Researcher: The target is a type II toxin-antitoxin system PemK/MazF family toxin from Actinopolymorpha.

Target sequence: MRRGEIWRYVSKGFGRERLVVVVSTDAINGSPGQGWFLALEVTPEDPGHLLAVELPGTGWVTPQQLDALYQRSCVEQAGLVEHDVMERVASMLRIALDL

Starting minibinder: SEEKLLKEAELIKEIARLQLAGDSEEVQKKLKAAMKELNEVMKELDAEAEEGEYRDEYEALRAKVLNESLSRGLKKAAKS

Folding the sequences together gives this model.
């Protein structure tokens, strides 16, 4: 699992399947004994939020969708976001997290 | 366990900030410490949800707490 990967995610509870993009780096994703990662949920429609970023061909992300999710609940890789798009996502997160 | 949910939300935000702050030795040290704390908090919260048979309600409350924490930061950013 790497930053920029898009996964189908099914939570432990009575959760719907979600599409998520990995925003955590290999320092988190590859750490031994680490069972979680940081992600943003991808929505199919423009949410109209000031800080929304489009993932071409996939959907939209906003900073309110930031979450720590379980790696074992990722069921299928559905894509990979290009580097320049992931840099726009990182810039959005810097603004939302007051960097 | 609302206190743990709030701690989890703050740790998620802190870890995200540290990943975006660069690769200095100080940042990496803080990141590793925050990751250890979040891992422990997530394990404790997961065990509470299993023991209490309230997995769905717990996950809904967790999502609400995290979303409210992130939305407060967004309102502040939008004013800049």
């Amino acid at each position: 699992m790497r930053r920029g990967e898009i996964w189908r995610y099914v939570s432990k509870g009575f959760g719907r399947e979600r599409l998520v993009v990995v925003v955590s780096t290999d320092a988190i994703n590859g750490s031994p004994g680490q069972g979680w990662f940081l992600a943003l949920e991808v929505t199919p429609e423009d949410p109209g939020h000031l800080l929304a970023v489009e993932l071409p061909g996939t959907g939209w992300v906003t900073p309110q969708q930031l979450d720590a999710l379980y790696q074992r609940s990722c069921v299928e890789q559905a894509g990979l976001v290009e580097h320049d798009v992931m840099e726009r996502v990182a810039s959005m997160l810097r603004i939302a997290l007051d960097l | 366990s609302e206190e743990k949910l709030l701690k989890e939300a703050e740790l998620i935000k802190e870890i995200a900030r540290l990943q975006l702050a660069g690769d200095s030795e100080e940042v990496q040290k803080k990141l590793k410490a925050a990751m250890k704390e979040l891992n422990e908090v997530m394990k404790e919260l997961d065990a509470e949800a299993e023991e209490g048979e309230y997995r769905d309600e717990y996950e809904a409350l967790r999502a609400k707490v995290l979303n409210e924490s992130l939305s407060r930061g967004l309102k502040k950013a939008a004013k800049s």

None of these binders has been made or tested; all structures and binding effects are predictions.

The first trial makes D56A and L74M in the binder's third helix. D56 hydrogen-bonds to the backbone of target F14, and L74 rests against target P63, Q64 and A96. What happens?

Modeller: Predicted affinity is about the same. The alanine gives up the hydrogen bond, while methionine keeps leucine's contacts and adds target H49 and L51. Both effects may be small, or they may cancel. Mutations are kept only when they improve on the parent, the best design so far, so these are dropped.

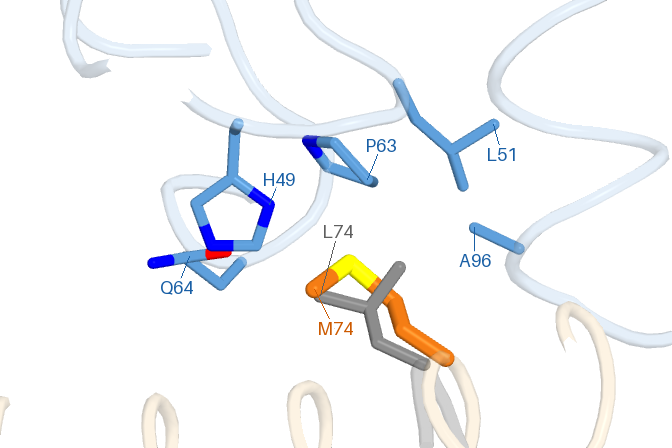
L74M, with the old side chain in gray, the new one in orange, and target H49, L51, P63, Q64 and A96 in blue. In every panel, a dashed line is a polar contact in that particular model; the description keeps to bonds found in a majority of the models.

Researcher: What about L38V and L66V? Binder L38, in helix 2, touches target W36, and binder L66, in helix 3, touches target D67.

Modeller: The result is a poorer predicted binder. V38 still meets target W36, but the binder shifts, V66 lies against target P63, Q64 and L66, and binder L70 loses its contacts. Shorter side chains may seat the helices less well, though neither mutation can be blamed alone.

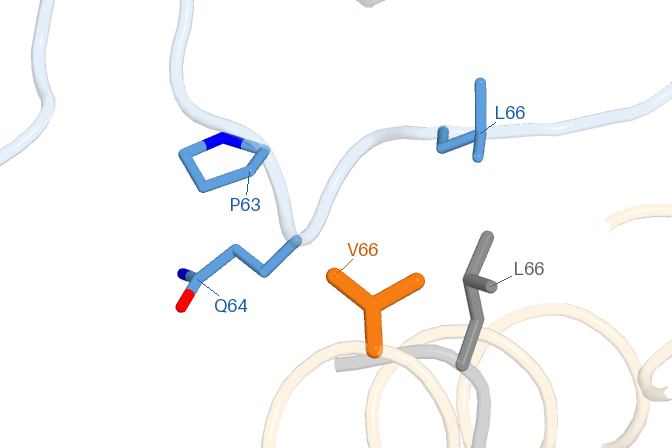
L66V near target P63, Q64 and L66, with the old binder overlaid on the new pose.

Researcher: In helix 1, Q19 hydrogen-bonds to target T25 and touches target S24 and I28. How does Q19M fare?

Modeller: Predicted affinity hardly moves. Methionine lies against target V23, S24, I28 and L38, so added nonpolar contact may make up for the lost hydrogen bonds.

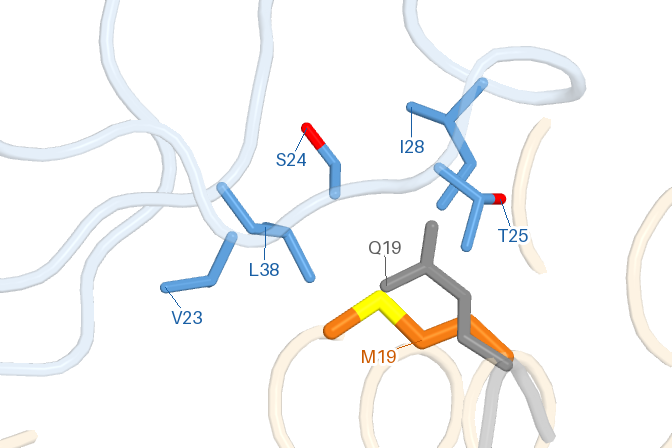
Q19M beside target V23, S24, T25, I28 and L38.

Researcher: Next come M42V and D56E. M42, in helix 2, touches target W36, A68 and Y70, and D56 has its bond to target F14.

Modeller: The model finds binding about as likely as before. Valine makes no lasting contact, E56 forms a backbone hydrogen bond with target G13, and binder N39 gains a bond to target W36. These may offset the lost packing.

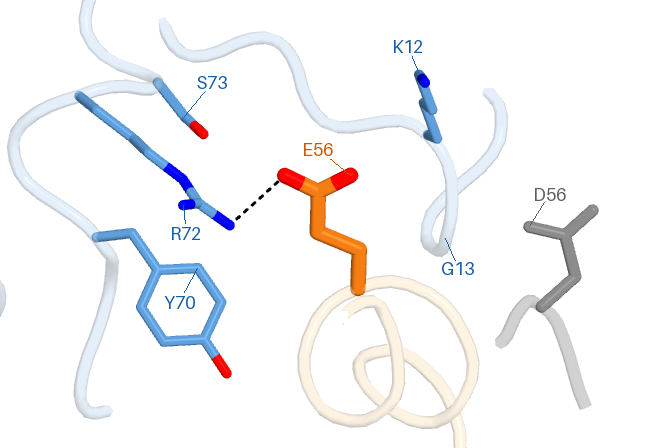
D56E near target K12, G13, Y70 and R72, with the old binder overlaid on the new pose.

Researcher: L74R puts a charge where leucine meets target P63, Q64 and A96. Does that matter?

Modeller: Predicted affinity is essentially unchanged. Arginine only grazes target H49 and Q64, while binder N67 picks up contact with that glutamine. The leucine's packing seems replaceable.

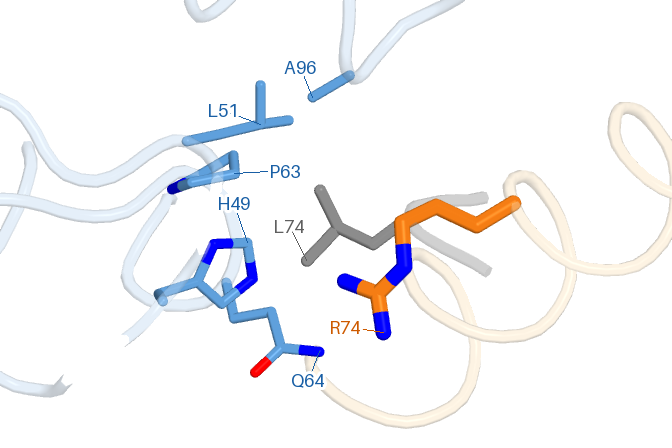
L74R with target H49, L51, P63, Q64 and A96.

Researcher: And K76Q with A77P, near the end of helix 3? K76 has no stable contact, and A77 just brushes target I95.

Modeller: This is neither a better nor a poorer predicted binder. Q76 stays free, and proline touches target L50. Proline disrupts helices, but probably costs little so near the chain's end.

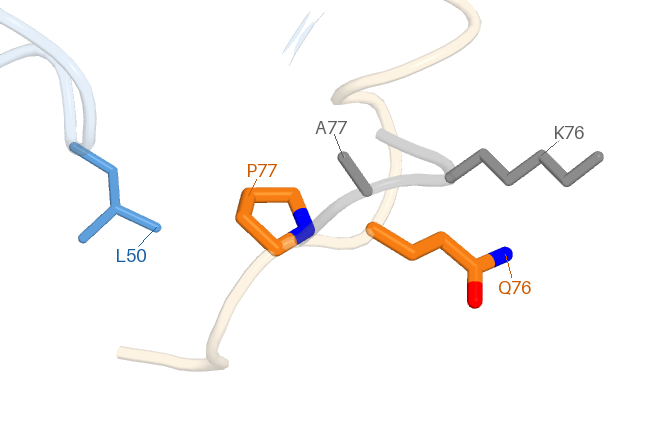
A77P and K76Q with target L50, the old binder overlaid on the new pose.

Researcher: Now K13S and R62D. K13, in helix 1, leans on target L97. R62, in helix 3, forms a salt bridge with target D67 and a hydrogen bond to the backbone of target A68.

Modeller: Predicted affinity stays roughly level. Serine scarcely reaches target L97, and both D62 and binder E8 sit near the like charge of target D67. Binder I12 gains packing, but the contacts don't explain why the charge reversal is tolerated.

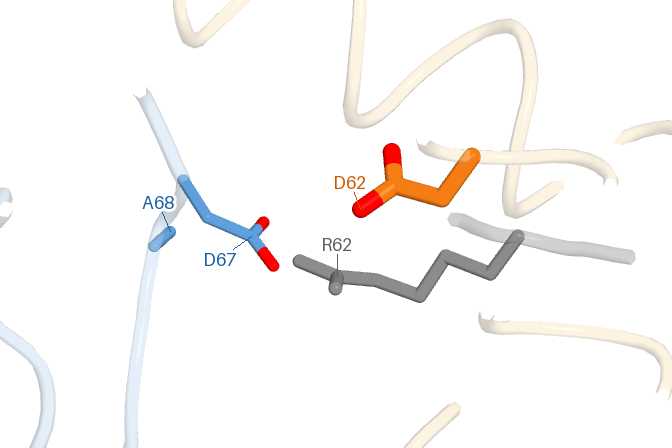
R62D beside target D67 and A68.

Researcher: M35, in helix 2, lies against target I28, Q34 and W36. What does M35I do?

Modeller: It makes little difference to predicted affinity. Isoleucine retains target I28 and W36, which suggests that a branched hydrophobic side chain covers this patch adequately.

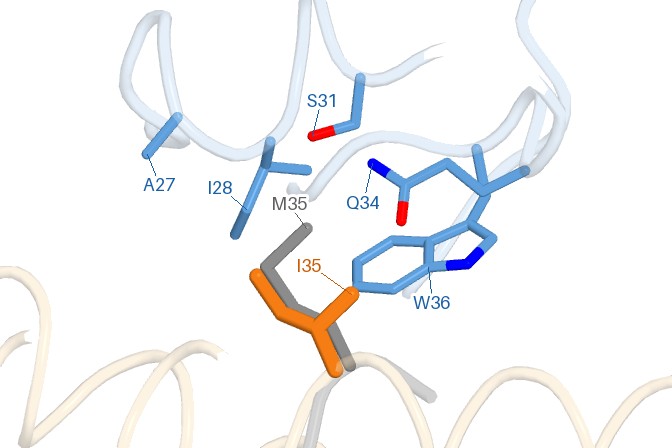
M35I with target I28, Q34 and W36.

Researcher: What of A77Q, at the alanine that brushes target I95?

Modeller: By the model, binding is no more or less likely. Glutamine reaches target D98, but this peripheral contact seems to add little.

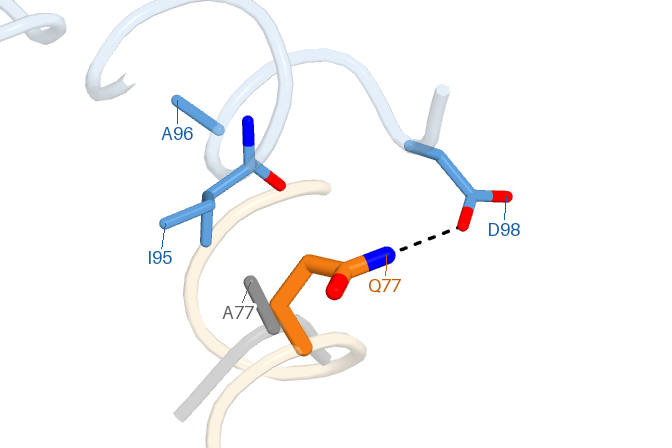
A77Q near target I95, A96 and D98.

Researcher: M35Q puts a polar group where methionine touches target I28, Q34 and W36. What follows?

Modeller: Predicted affinity is similar to the parent's. Glutamine stays against target W36 and hydrogen-bonds to target S31 and Q34. The site apparently accepts polar as well as nonpolar partners. The starting design remains the parent.

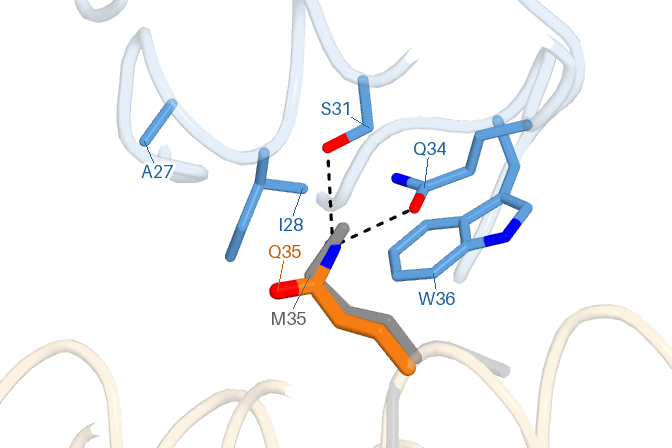
M35Q with target I28, S31, Q34 and W36.

Researcher: L70I and L74I come together in helix 3. L70 touches target Q64 and L66, and L74 touches target P63, Q64 and A96.

Modeller: Predicted affinity increases, and this becomes the parent. I70 adds target P63 and L97, while I74 trades target P63 for L50 and L51. Isoleucine branches closer to the backbone, which may fit this largely hydrophobic surface better. The trial doesn't separate the two mutations' contributions.

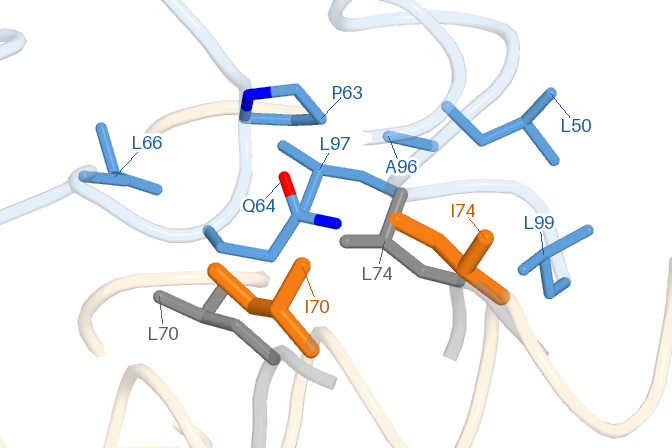
L70I and L74I among target L50, P63, Q64, L66, A96 and L97.

Researcher: On that parent, what about R62Q and I70V? R62 bonds to target D67, A68 and Y70, and I70 touches target P63, Q64, L66 and L97.

Modeller: The design is less likely to bind, by the model. Glutamine holds no lasting contact, and valine loses target L66 and L97. Either loss could matter. The earlier tolerance of R62D hints at the valine, but that trial had a different parent and another accompanying mutation.

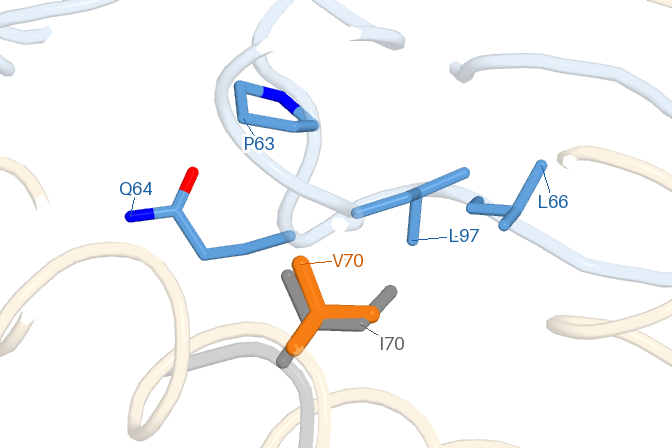
I70V with target P63, Q64, L66 and L97.

Researcher: Next are A16D and L20Y in helix 1. A16 lightly touches target L38, L66 and L97, while L20 sits against target A90, L93 and R94.

Modeller: Predicted affinity decreases. Aspartate presses against target L66 and L97, and tyrosine loses target L93 while hydrogen-bonding to the backbone of target V23. Burying a charge among leucines is a plausible cost, although the bulky ring could also contribute.

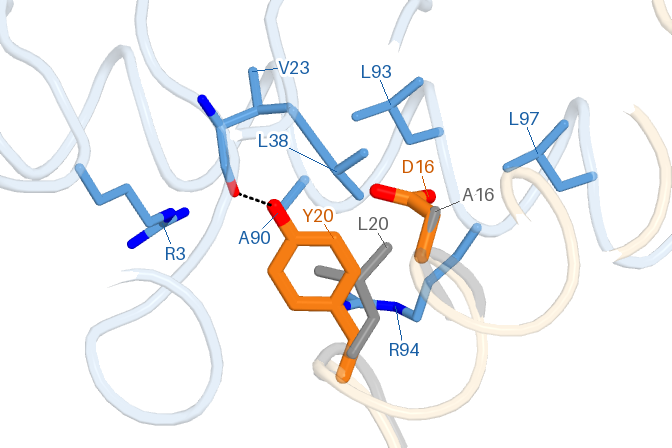
A16D and L20Y among target V23, L38, A90, L93, R94 and L97.

Researcher: Binder L66 now touches the target's L66 and D67. How does L66F do?

Modeller: It gives a poorer predicted binder. Phenylalanine keeps only target L66, the binder shifts, and binder E59 loses target S11 and F14. The ring may be too large here. Since the pair containing L66V also fell behind, leucine may be a good fit in size and shape.

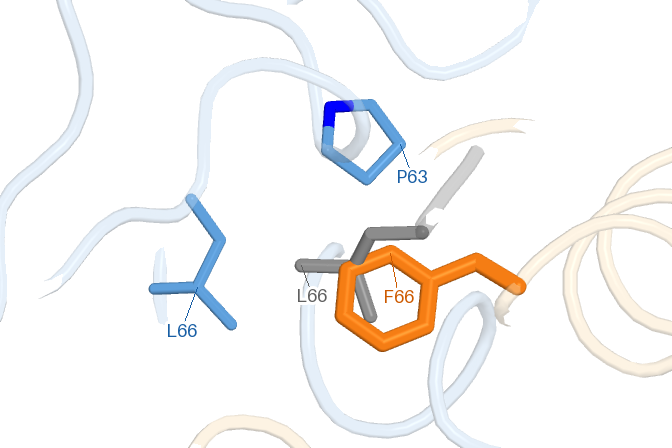
L66F near target P63 and L66, with the old binder overlaid on the new pose.

Researcher: What about I15F with M35T? I15, in helix 1, shares target I28 and W36 with M35, which also touches target Q34.

Modeller: Binding becomes less likely in the model. Phenylalanine adds target L38, threonine makes only glancing contact, and binder Q19 loses a hydrogen bond to target V23. Crowding by the ring or the short reach of threonine could be responsible.

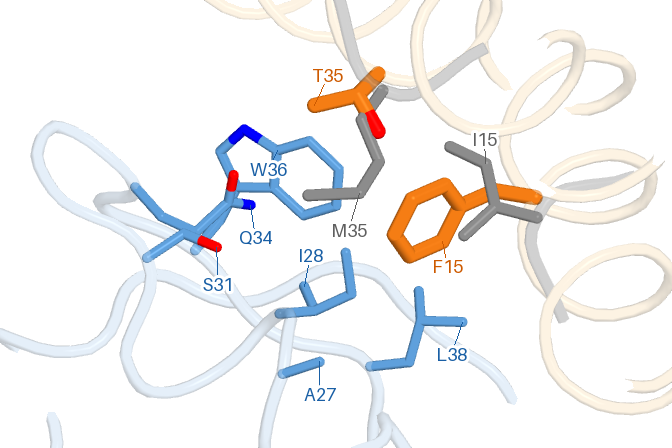
I15F and M35T with target I28, Q34, W36 and L38.

Researcher: In this parent, Q19 hydrogen-bonds to the backbone of target V23 and T25 and lies against target S24. And Q19R?

Modeller: Predicted affinity decreases sharply. The model cannot place the binder reliably, so there are no new contacts to describe. As methionine was tolerated, arginine's charge or length is a likelier cause than the loss of glutamine's hydrogen bonds.

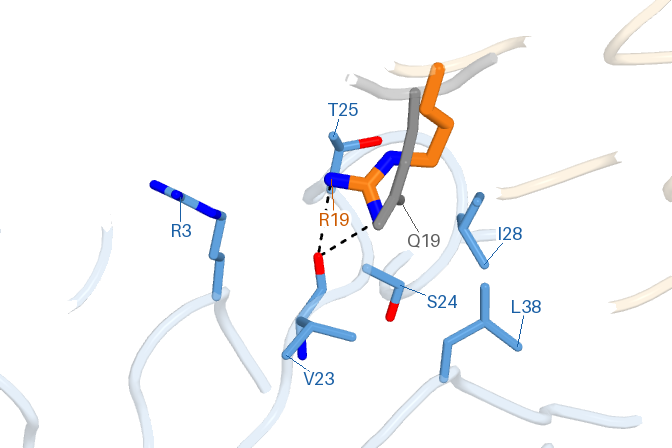
Q19R with target R3, V23, S24, T25, I28 and L38.

Researcher: E8, in helix 1, has no stable contact with the target. What does E8R do?

Modeller: It makes a better predicted binder and is carried forward. Arginine forms a salt bridge with target D67 and hydrogen-bonds to the backbone of target A68. The binder shifts, and its R17 gains contacts with target D98 and L99. Replacing an acid with a base near the target's aspartate probably helps, and the shift may contribute too.

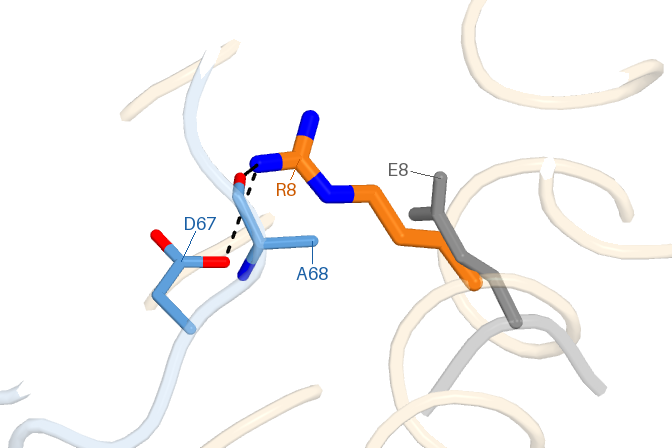
E8R beside target D67 and A68.

Researcher: In the new parent, M35 touches target I28 and W36. How about M35L?

Modeller: Predicted affinity holds about steady, so methionine stays. Leucine touches the same two residues, consistent with a permissive position.

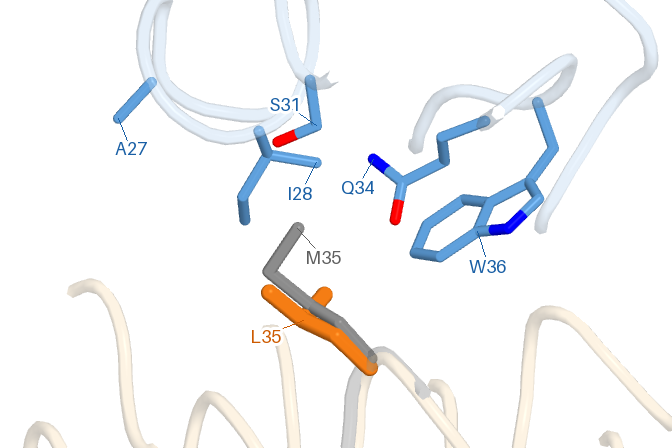
M35L with target I28, Q34 and W36.

Researcher: I12, in helix 1, rests on target L66, D67 and A68. What happens with I12P?

Modeller: There is a decrease in predicted affinity. Proline touches target L38 and A68 but loses the other two, and binder R17 and Q19 each lose a hydrogen bond. Lacking a backbone amide hydrogen, proline may distort the helix that carries them.

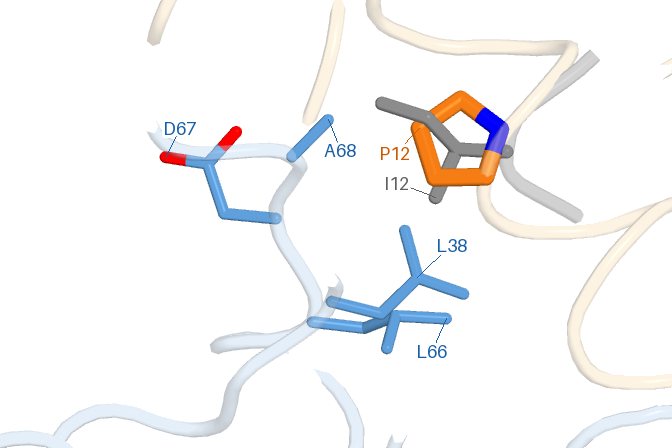
I12P with target L38, L66, D67 and A68.

Researcher: Which design is best overall?

Modeller: The one carrying E8R, L70I and L74I. It is a far better predicted binder than the starting design, and its interface is modelled with confidence.

Final sequence: SEEKLLKRAELIKEIARLQLAGDSEEVQKKLKAAMKELNEVMKELDAEAEEGEYRDEYEALRAKVLNESISRGIKKAAKS

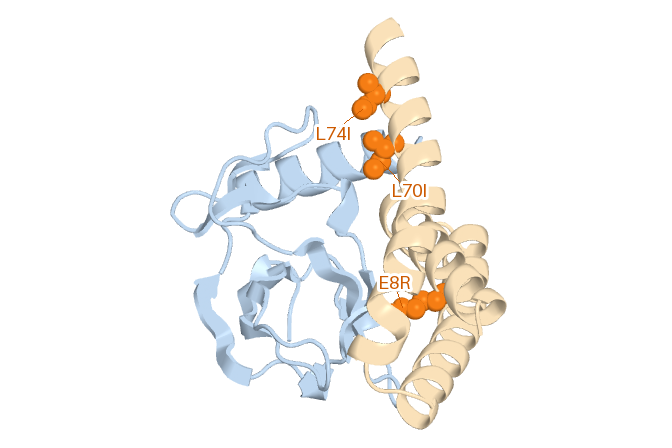
The final complex, with the target in pale blue, the binder in pale orange, and the E8R, L70I and L74I side chains as orange spheres.

Researcher: What does this target want from a binder?

Modeller: The predictions favor hydrophobic packing bordered by positive charge. Arginine at binder position 8 joins R55 and R62 around target D67, while binder R72 and K76 pair with target D98. Of these, only R8 has a benefit isolated by a trial.

In helix 3, the model prefers isoleucines at 70 and 74, taken together, facing target P63, Q64, A96, L50 and L51, with leucine kept at 66. Helix 1 supplies nonpolar I12, I15 and L20, hydrogen bonds from R17, and an uncharged residue at 19, either glutamine or methionine. Helix 2 covers target W36 with M35, L38 and M42, and position 35 also accepts isoleucine, leucine or glutamine.

The predictions argue most strongly against arginine at binder position 19, and also against proline at 12 and phenylalanine at 66. With less certainty, because the mutations came in pairs, they discourage an acid at 16, aromatic rings at 15 or 20, and shorter side chains at 35, 38, 66 or 70, such as the threonine and valines tried there.